# Editing a nanobody against a DUF86 protein

The target, a DUF86 domain-containing protein from Bacteroidales: MRETAKDKGRLQHILSSIERVQEFTKGMSKEELVNDTLHLHATVYNVQIVGEAVYKLTKEFKESHTETPWRMIEKMRHILVHDYYQINLDILWIVINEDLPVLEEQIKKYISDFKE

The starting nanobody: QVQLVETGGGLVQAGGSLRLSCAASGRTSSIKSMAWFRQAPGTEREFVALITNKGNTHYADSVKGRFVISRDNDKNMAYLQMNSLKSEDTAIYYCGAGVWVIGGVGVGAEDYKYWGQGTQVTVSS

The predicted pose of the binder on its target:
Amino acid sequence: MRETAKDKGRLQHILSSIERVQEFTKGMSKEELVNDTLHLHATVYNVQIVGEAVYKLTKEFKESHTETPWRMIEKMRHILVHDYYQINLDILWIVINEDLPVLEEQIKKYISDFKE
Amino acid sequence: QVQLVETGGGLVQAGGSLRLSCAASGRTSSIKSMAWFRQAPGTEREFVALITNKGNTHYADSVKGRFVISRDNDKNMAYLQMNSLKSEDTAIYYCGAGVWVIGGVGVGAEDYKYWGQGTQVTVSS
Repeated sequence: MRETAKDKGRLQHILSSIERVQEFTKGMSKEELVNDTLHLHATVYNVQIVGEAVYKLTKEFKESHTETPWRMIEKMRHILVHDYYQINLDILWIVINEDLPVLEEQIKKYISDFKE
Repeated sequence: QVQLVETGGGLVQAGGSLRLSCAASGRTSSIKSMAWFRQAPGTEREFVALITNKGNTHYADSVKGRFVISRDNDKNMAYLQMNSLKSEDTAIYYCGAGVWVIGGVGVGAEDYKYWGQGTQVTVSS
């Protein structure tokens, strides 16, 4: 399989991870999320998966889809800094409610452009 | 293009307050977030606070509880209310504007596309 053909699977993985974040945080306030360790950790895990999958997209794909700020999204793979550093809940909340919905729409469009 | 102009800097005694303003002009509809950074001599620009166009905020630990970021979308203004100022707050304060909301690691200067010229804040002991 060509490296560019693997990009569709990576996009699908990104989309699935965004959908899991939305499901895990549905109906929650920021305070409810911070006090629910199970949902908090599951959410952080999927945000890191989004960042990692974006990091692995081919350079060719990213250069042809410049409306998406790939370099900034790749930073999501580092949202867990260290075990003794706290998760930045303000930034996580912004990612969940502001970044991911925009990325989701872009990823859906990109997936639909793959006519396989 | 977006232009940013900071105002409100000056000299203040420790324990005092200042309010910084950042006026945005040009294609301001592209702005998704605004932030304040500061730079003391011999250091890199340090994140202070951000606010998104939806009103979500984040603060550096060193200013949390003392500084309040806010904005007025109708006027394309962001503000930084600085209370209980300390000598270590002495720096040039820069306003930045981003076209994407921050991607989750933390807030680096590279995340902001547009910058103002800076305004000096000096806190005397």

The site is mostly helical, with nonpolar target residues such as M72, I91 and I94 near the acidic D90, E98 and D99. At the start, the binder's CDR2 hydrogen-bonds to E98 through T52 and N56, while its CDR3 rests against P69, M72 and K75. Nanobody numbering is sequential, and all edits are to the binder. Every structure and binding outcome here is computed, with no experiment behind it.

## K32R/I102F

What is the net effect of K32R/I102F on binding? The prediction is about level, so the start remains the working design. In CDR3, I102 only brushes the target's D99, whereas F102 packs against M72, I73 and V95 and hydrogen-bonds to D99 through its backbone. R32, in CDR1, grazes the target's V102. The added contacts leave the tie unexplained.

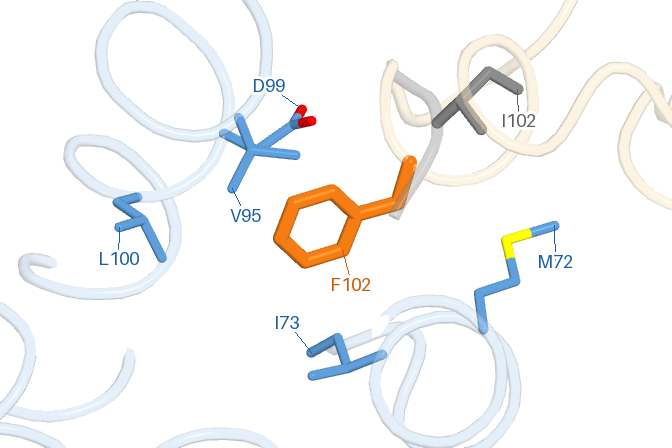
I102F near target M72, I73, V95 and D99, with the old side chain gray, the new one orange and target residues blue. The close-ups each come from a single predicted structure, whose polar contacts are dashed; the text counts only contacts that most of the models share.

## T52V/W100Q/V105I/D111L

What does T52V/W100Q/V105I/D111L do to the interaction? It loosens it in the model. Valine matches threonine's shape but lacks the hydroxyl that bonds to the target's E98. Q100 gives up tryptophan's packing on P69 and M72, L111 loses the salt bridge to K75, and I105 moves from K75 to I94 as the pose shifts. Any of these could contribute.

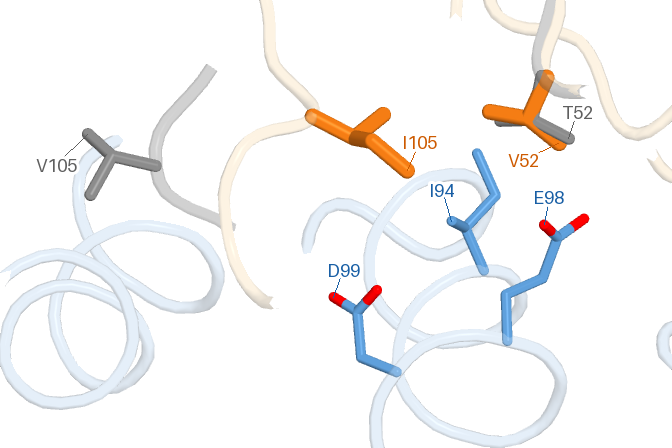
V105I and T52V with target I94, E98 and D99.

## T52H/Y59V

Does binding go down after T52H/Y59V? Yes, predicted binding falls sharply, and the binder cannot be placed reliably. Histidine may be too bulky for threonine's spot against the target's I94 and E98. Y59 only skims D90, but its replacement cannot be ruled out.

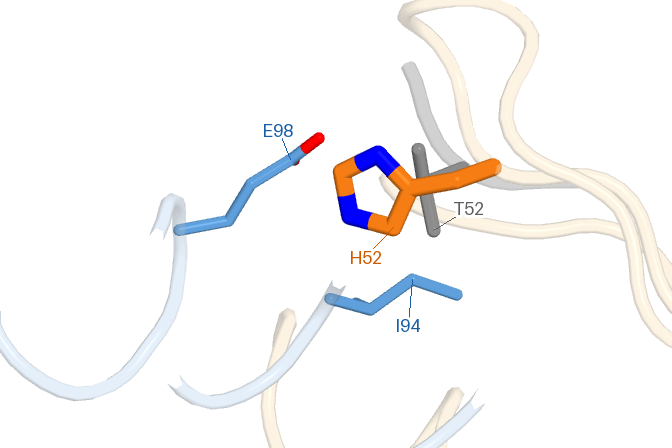
T52H beside target I94 and E98.

## T52P/N56S/I102Q/G104K

What does T52P/N56S/I102Q/G104K do to affinity? It lowers expected affinity greatly, again leaving no trustworthy pose. Both side chains that bond to the target's E98 are replaced, and proline has no hydrogen to donate. That is a plausible cause, though the CDR3 edits, near D99 and I91, may matter too.

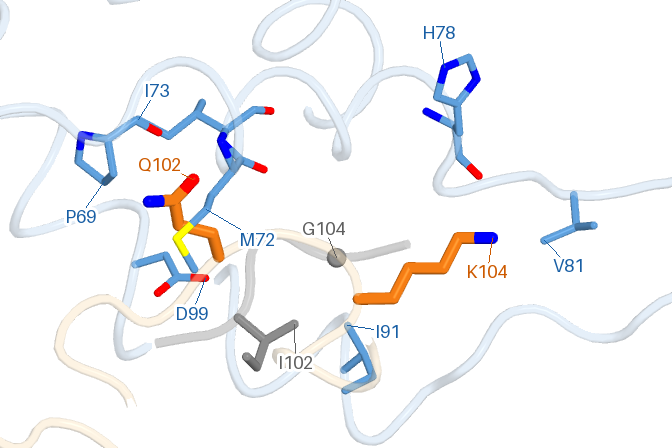
I102Q and G104K, laid onto the earlier pose, among target residues including M72, I91 and D99.

## N56Y/H58S

Compared with the working design, does N56Y/H58S improve binding? No, modelled binding declines steeply. Y56 still packs on the target's I94 but loses the hydrogen bond to E98. Where H58 bonds to N88 and D90, S58 finds no lasting contact. Two CDR2 attachments disappear together, so the blame cannot be divided.

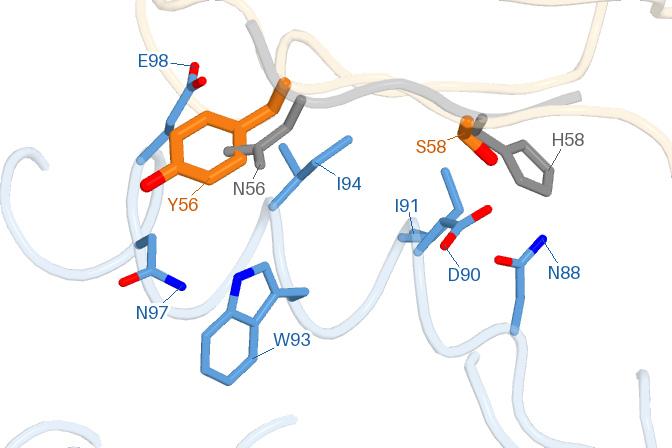
N56Y and H58S facing target N88, D90, I94 and E98.

## T52V/G103R

How does T52V/G103R affect affinity? It lowers it, by prediction. Replacing a glycine that hardly reaches the target, R103 forms a salt bridge with E98 and a backbone bond to D99. But V52 again loses threonine's bond to E98, which suggests that a new charge pair does not make up for that hydroxyl.

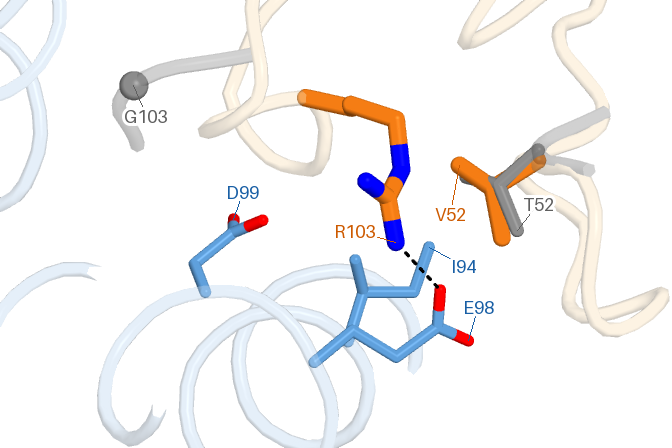
G103R and T52V around target I94, E98 and D99.

## N53R/V101N/V105F/V107I

What is the net effect of N53R/V101N/V105F/V107I? A predicted gain in binding, and this becomes the working design. Where V105 leans on the target's K75, F105 covers I91, I94, V95 and D99, a largely nonpolar patch suited to an aromatic ring. N101 touches only lightly, and R53 and I107 make no steady contact. F105 is the likeliest contributor, though it is not tested alone.

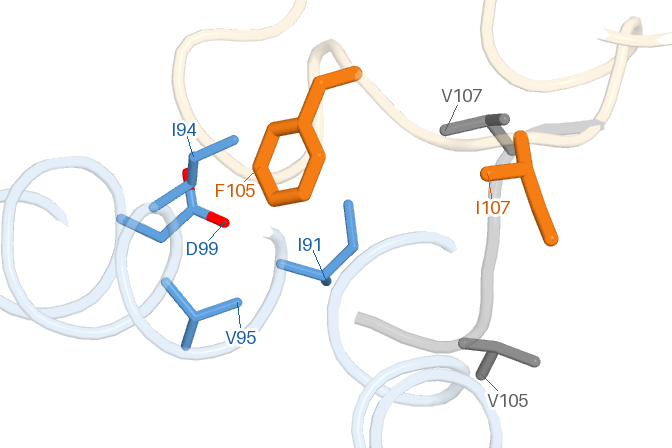
V105F and V107I with target I91, I94, V95 and D99.

## S30G/T52S

What does S30G/T52S do to the interaction? Nothing notable in the model, and neither edit is kept. Position 30 stays clear of the target. S52 retains the hydroxyl, the bond to E98 and the packing on I94. As the pose shifts, CDR2 gains contacts while the binder's I102 loses some, perhaps an even trade.

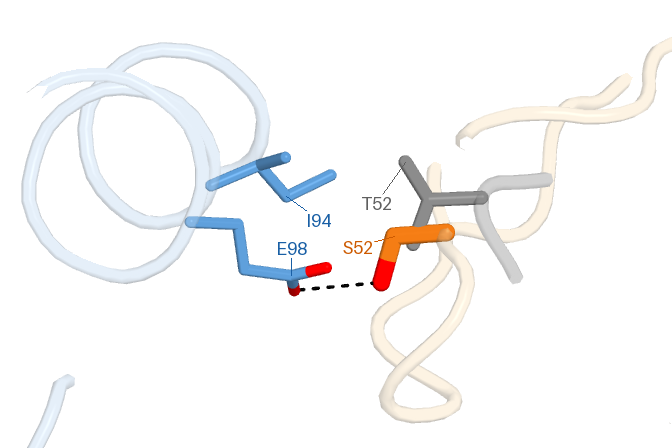
T52S next to target I94 and E98.

## N56Y/I102F

Does binding go down after N56Y/I102F? Yes, the computed drop is large. F102 extends isoleucine's reach to the target's M72, M76, V95 and L100. However, Y56 trades the E98 bond for more nonpolar packing, and the binder's K54 lets go of N97 in a shifted pose. Both designs with Y56 fare badly, pointing to a need for asparagine's compact amide.

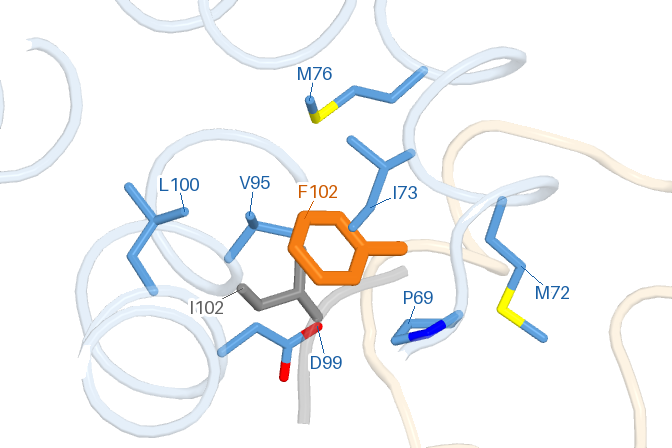
I102F among target P69, M72, I73, M76, V95 and L100.

## N101M/F105I

What does N101M/F105I do to affinity? It lowers predicted affinity. M101 gains packing on the target's I94 and a backbone bond to D99, but I105 meets only I79 and I91, leaving I94, V95 and D99. The pose moves and the binder's I102 sheds contacts. Losing the broad ring may outweigh what methionine adds.

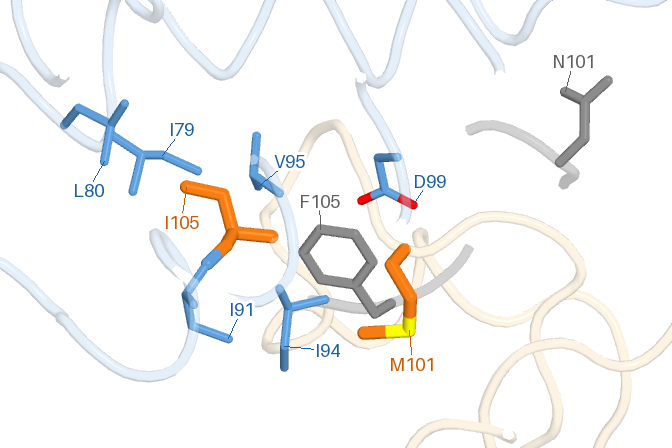
F105I and N101M near target I79, I91, I94 and D99.

## T52S/I102F

Does T52S/I102F improve on the working design? Yes, modelled binding improves, and both edits carry forward. S52 preserves the bond to the target's E98, while F102 settles among P69, M72, I73, M76, V95, L100 and L103, a nonpolar surface that suits its ring. In the shifted pose, the binder's L50 reaches I91 and its K54 backbone bonds to E98. Each edit has appeared in a level design, so the benefit may depend on their pairing or on the edits already kept.

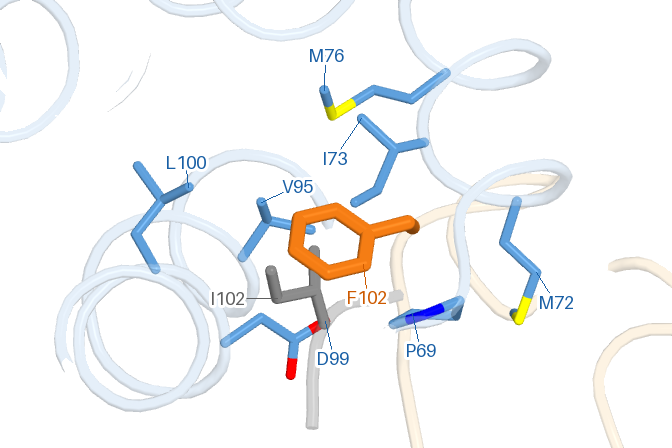
I102F with target P69, M72, I73, M76, V95 and L100.

## L50W/R53Y/H58N/N101I

How does L50W/R53Y/H58N/N101I affect affinity? It lowers expected affinity substantially. In the working design, R53's backbone bonds to the target's E98, H58 to N88 and D90, and N101 to D99. All these bonds vanish as the pose shifts. W50 moves from I91 to I94, and I101 packs on P69 and L103, but nonpolar contact seems a poor substitute.

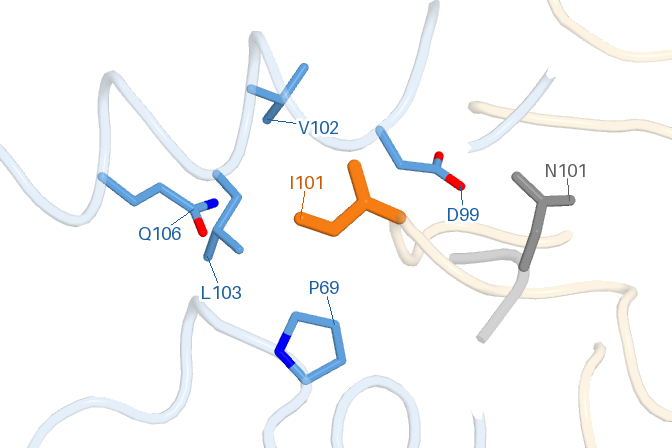
N101I beside target P69, D99, V102 and L103.

## L50F/N101D/G104W/D111R

What is the net effect of L50F/N101D/G104W/D111R? A large predicted loss. D101 brings a negative charge near the target's E98 and D99 and forfeits asparagine's bonds, while R111 cannot pair with the positive K75. W104 adds packing on M76 and V95 and bonds to D99, but the pose shifts, F50 leaves I91 for I94, and other CDR2 contacts fall away. Mismatched charges and added bulk are both suspects.

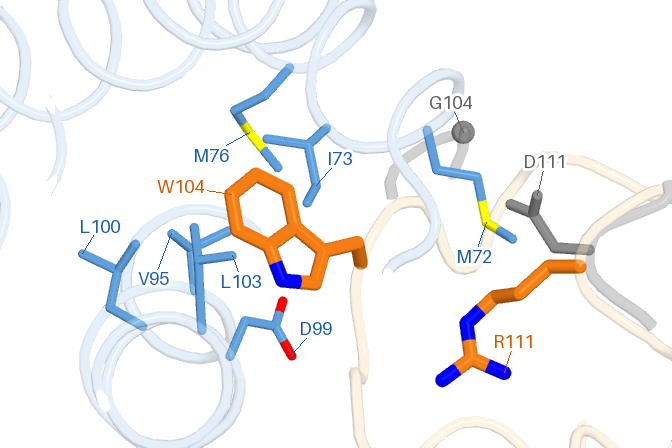
G104W and D111R with target M72, M76, V95 and D99.

## S52N/T57I

What does S52N/T57I do to the interaction? It loosens it markedly in the model. N52 still bonds to the target's E98 but no longer packs on I94, and the binder's K54 loses its bonds to N97 and E98. Position 57 only grazes D90 either way. A hydrogen bond from 52 appears insufficient, so size and fit probably matter too.

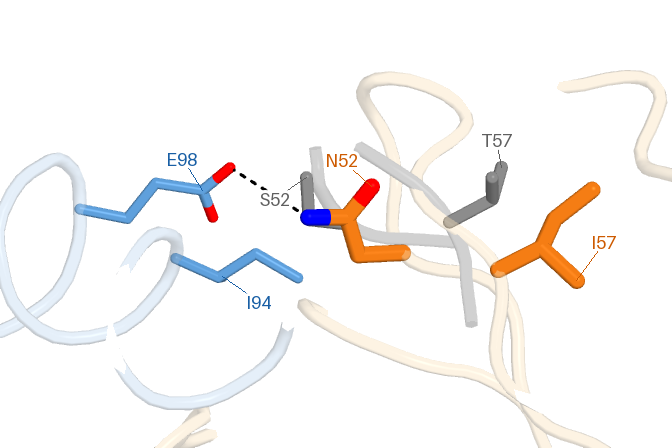
S52N and T57I near target I94 and E98.

## K32R/H58S

Does binding go down after K32R/H58S? No, it is predicted to go up, and this becomes the working design. Where K32 only brushes the target, R32 forms a salt bridge with D99 and packs on V102. S58 keeps histidine's bonds to N88 and D90 and packs on I91. Neither edit is isolated, and neither made these contacts earlier, so context probably matters. Here S58, for instance, has N56 nearby instead of tyrosine.

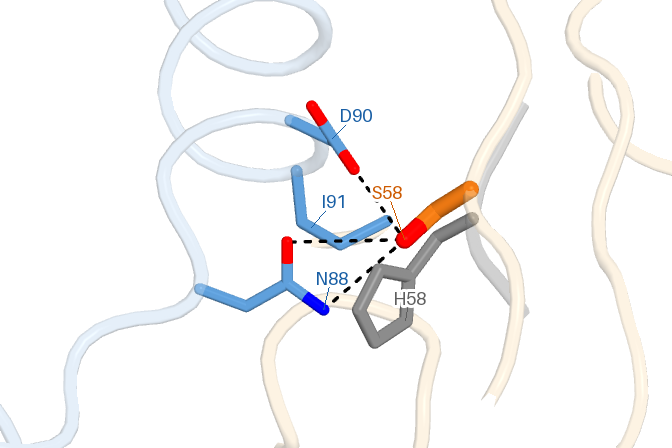
H58S facing target N88, D90 and I91.

## What the target wants

The best design overall carries K32R/T52S/N53R/H58S/V101N/I102F/V105F/V107I and is predicted to bind far better than the start, with a confidently modelled interface.

Its sequence: QVQLVETGGGLVQAGGSLRLSCAASGRTSSIRSMAWFRQAPGTEREFVALISRKGNTSYADSVKGRFVISRDNDKNMAYLQMNSLKSEDTAIYYCGAGVWNFGGFGIGAEDYKYWGQGTQVTVSS

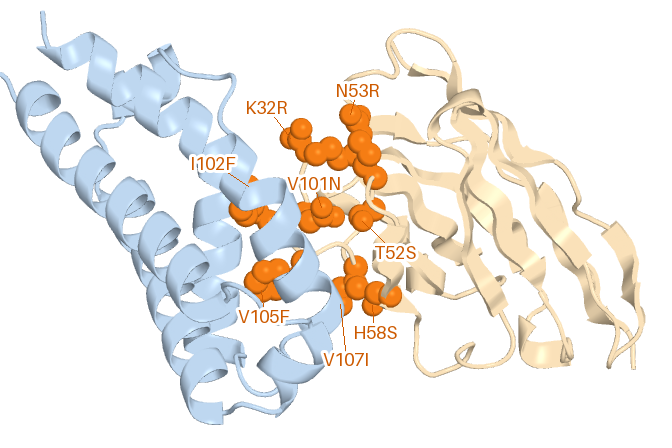
The final complex, with the target pale blue, the binder pale orange and side chains that differ from the start as orange spheres.

The predictions favor hydrogen-bond donors facing the target's acidic residues. For E98, that means a small hydroxyl side chain at binder position 52 and asparagine at 56, both also packing on I94. Serine or histidine at 58 can hold N88 and D90, while arginine at 32 and asparagine at 101 engage D99.

On the nonpolar surface, they favor aromatic rings in CDR3. The binder's W100 covers the target's P69 and M72, F102 lies among I73, M76, V95 and L100, and F105 ends up against M76, L80 and I91.

They disfavor designs that lose the hydroxyl at 52, put tyrosine at 56, enlarge L50 or place an acid at 101, though each of these comes with other edits. Extra packing seems to help only while CDR2 keeps its hold on the target's E98.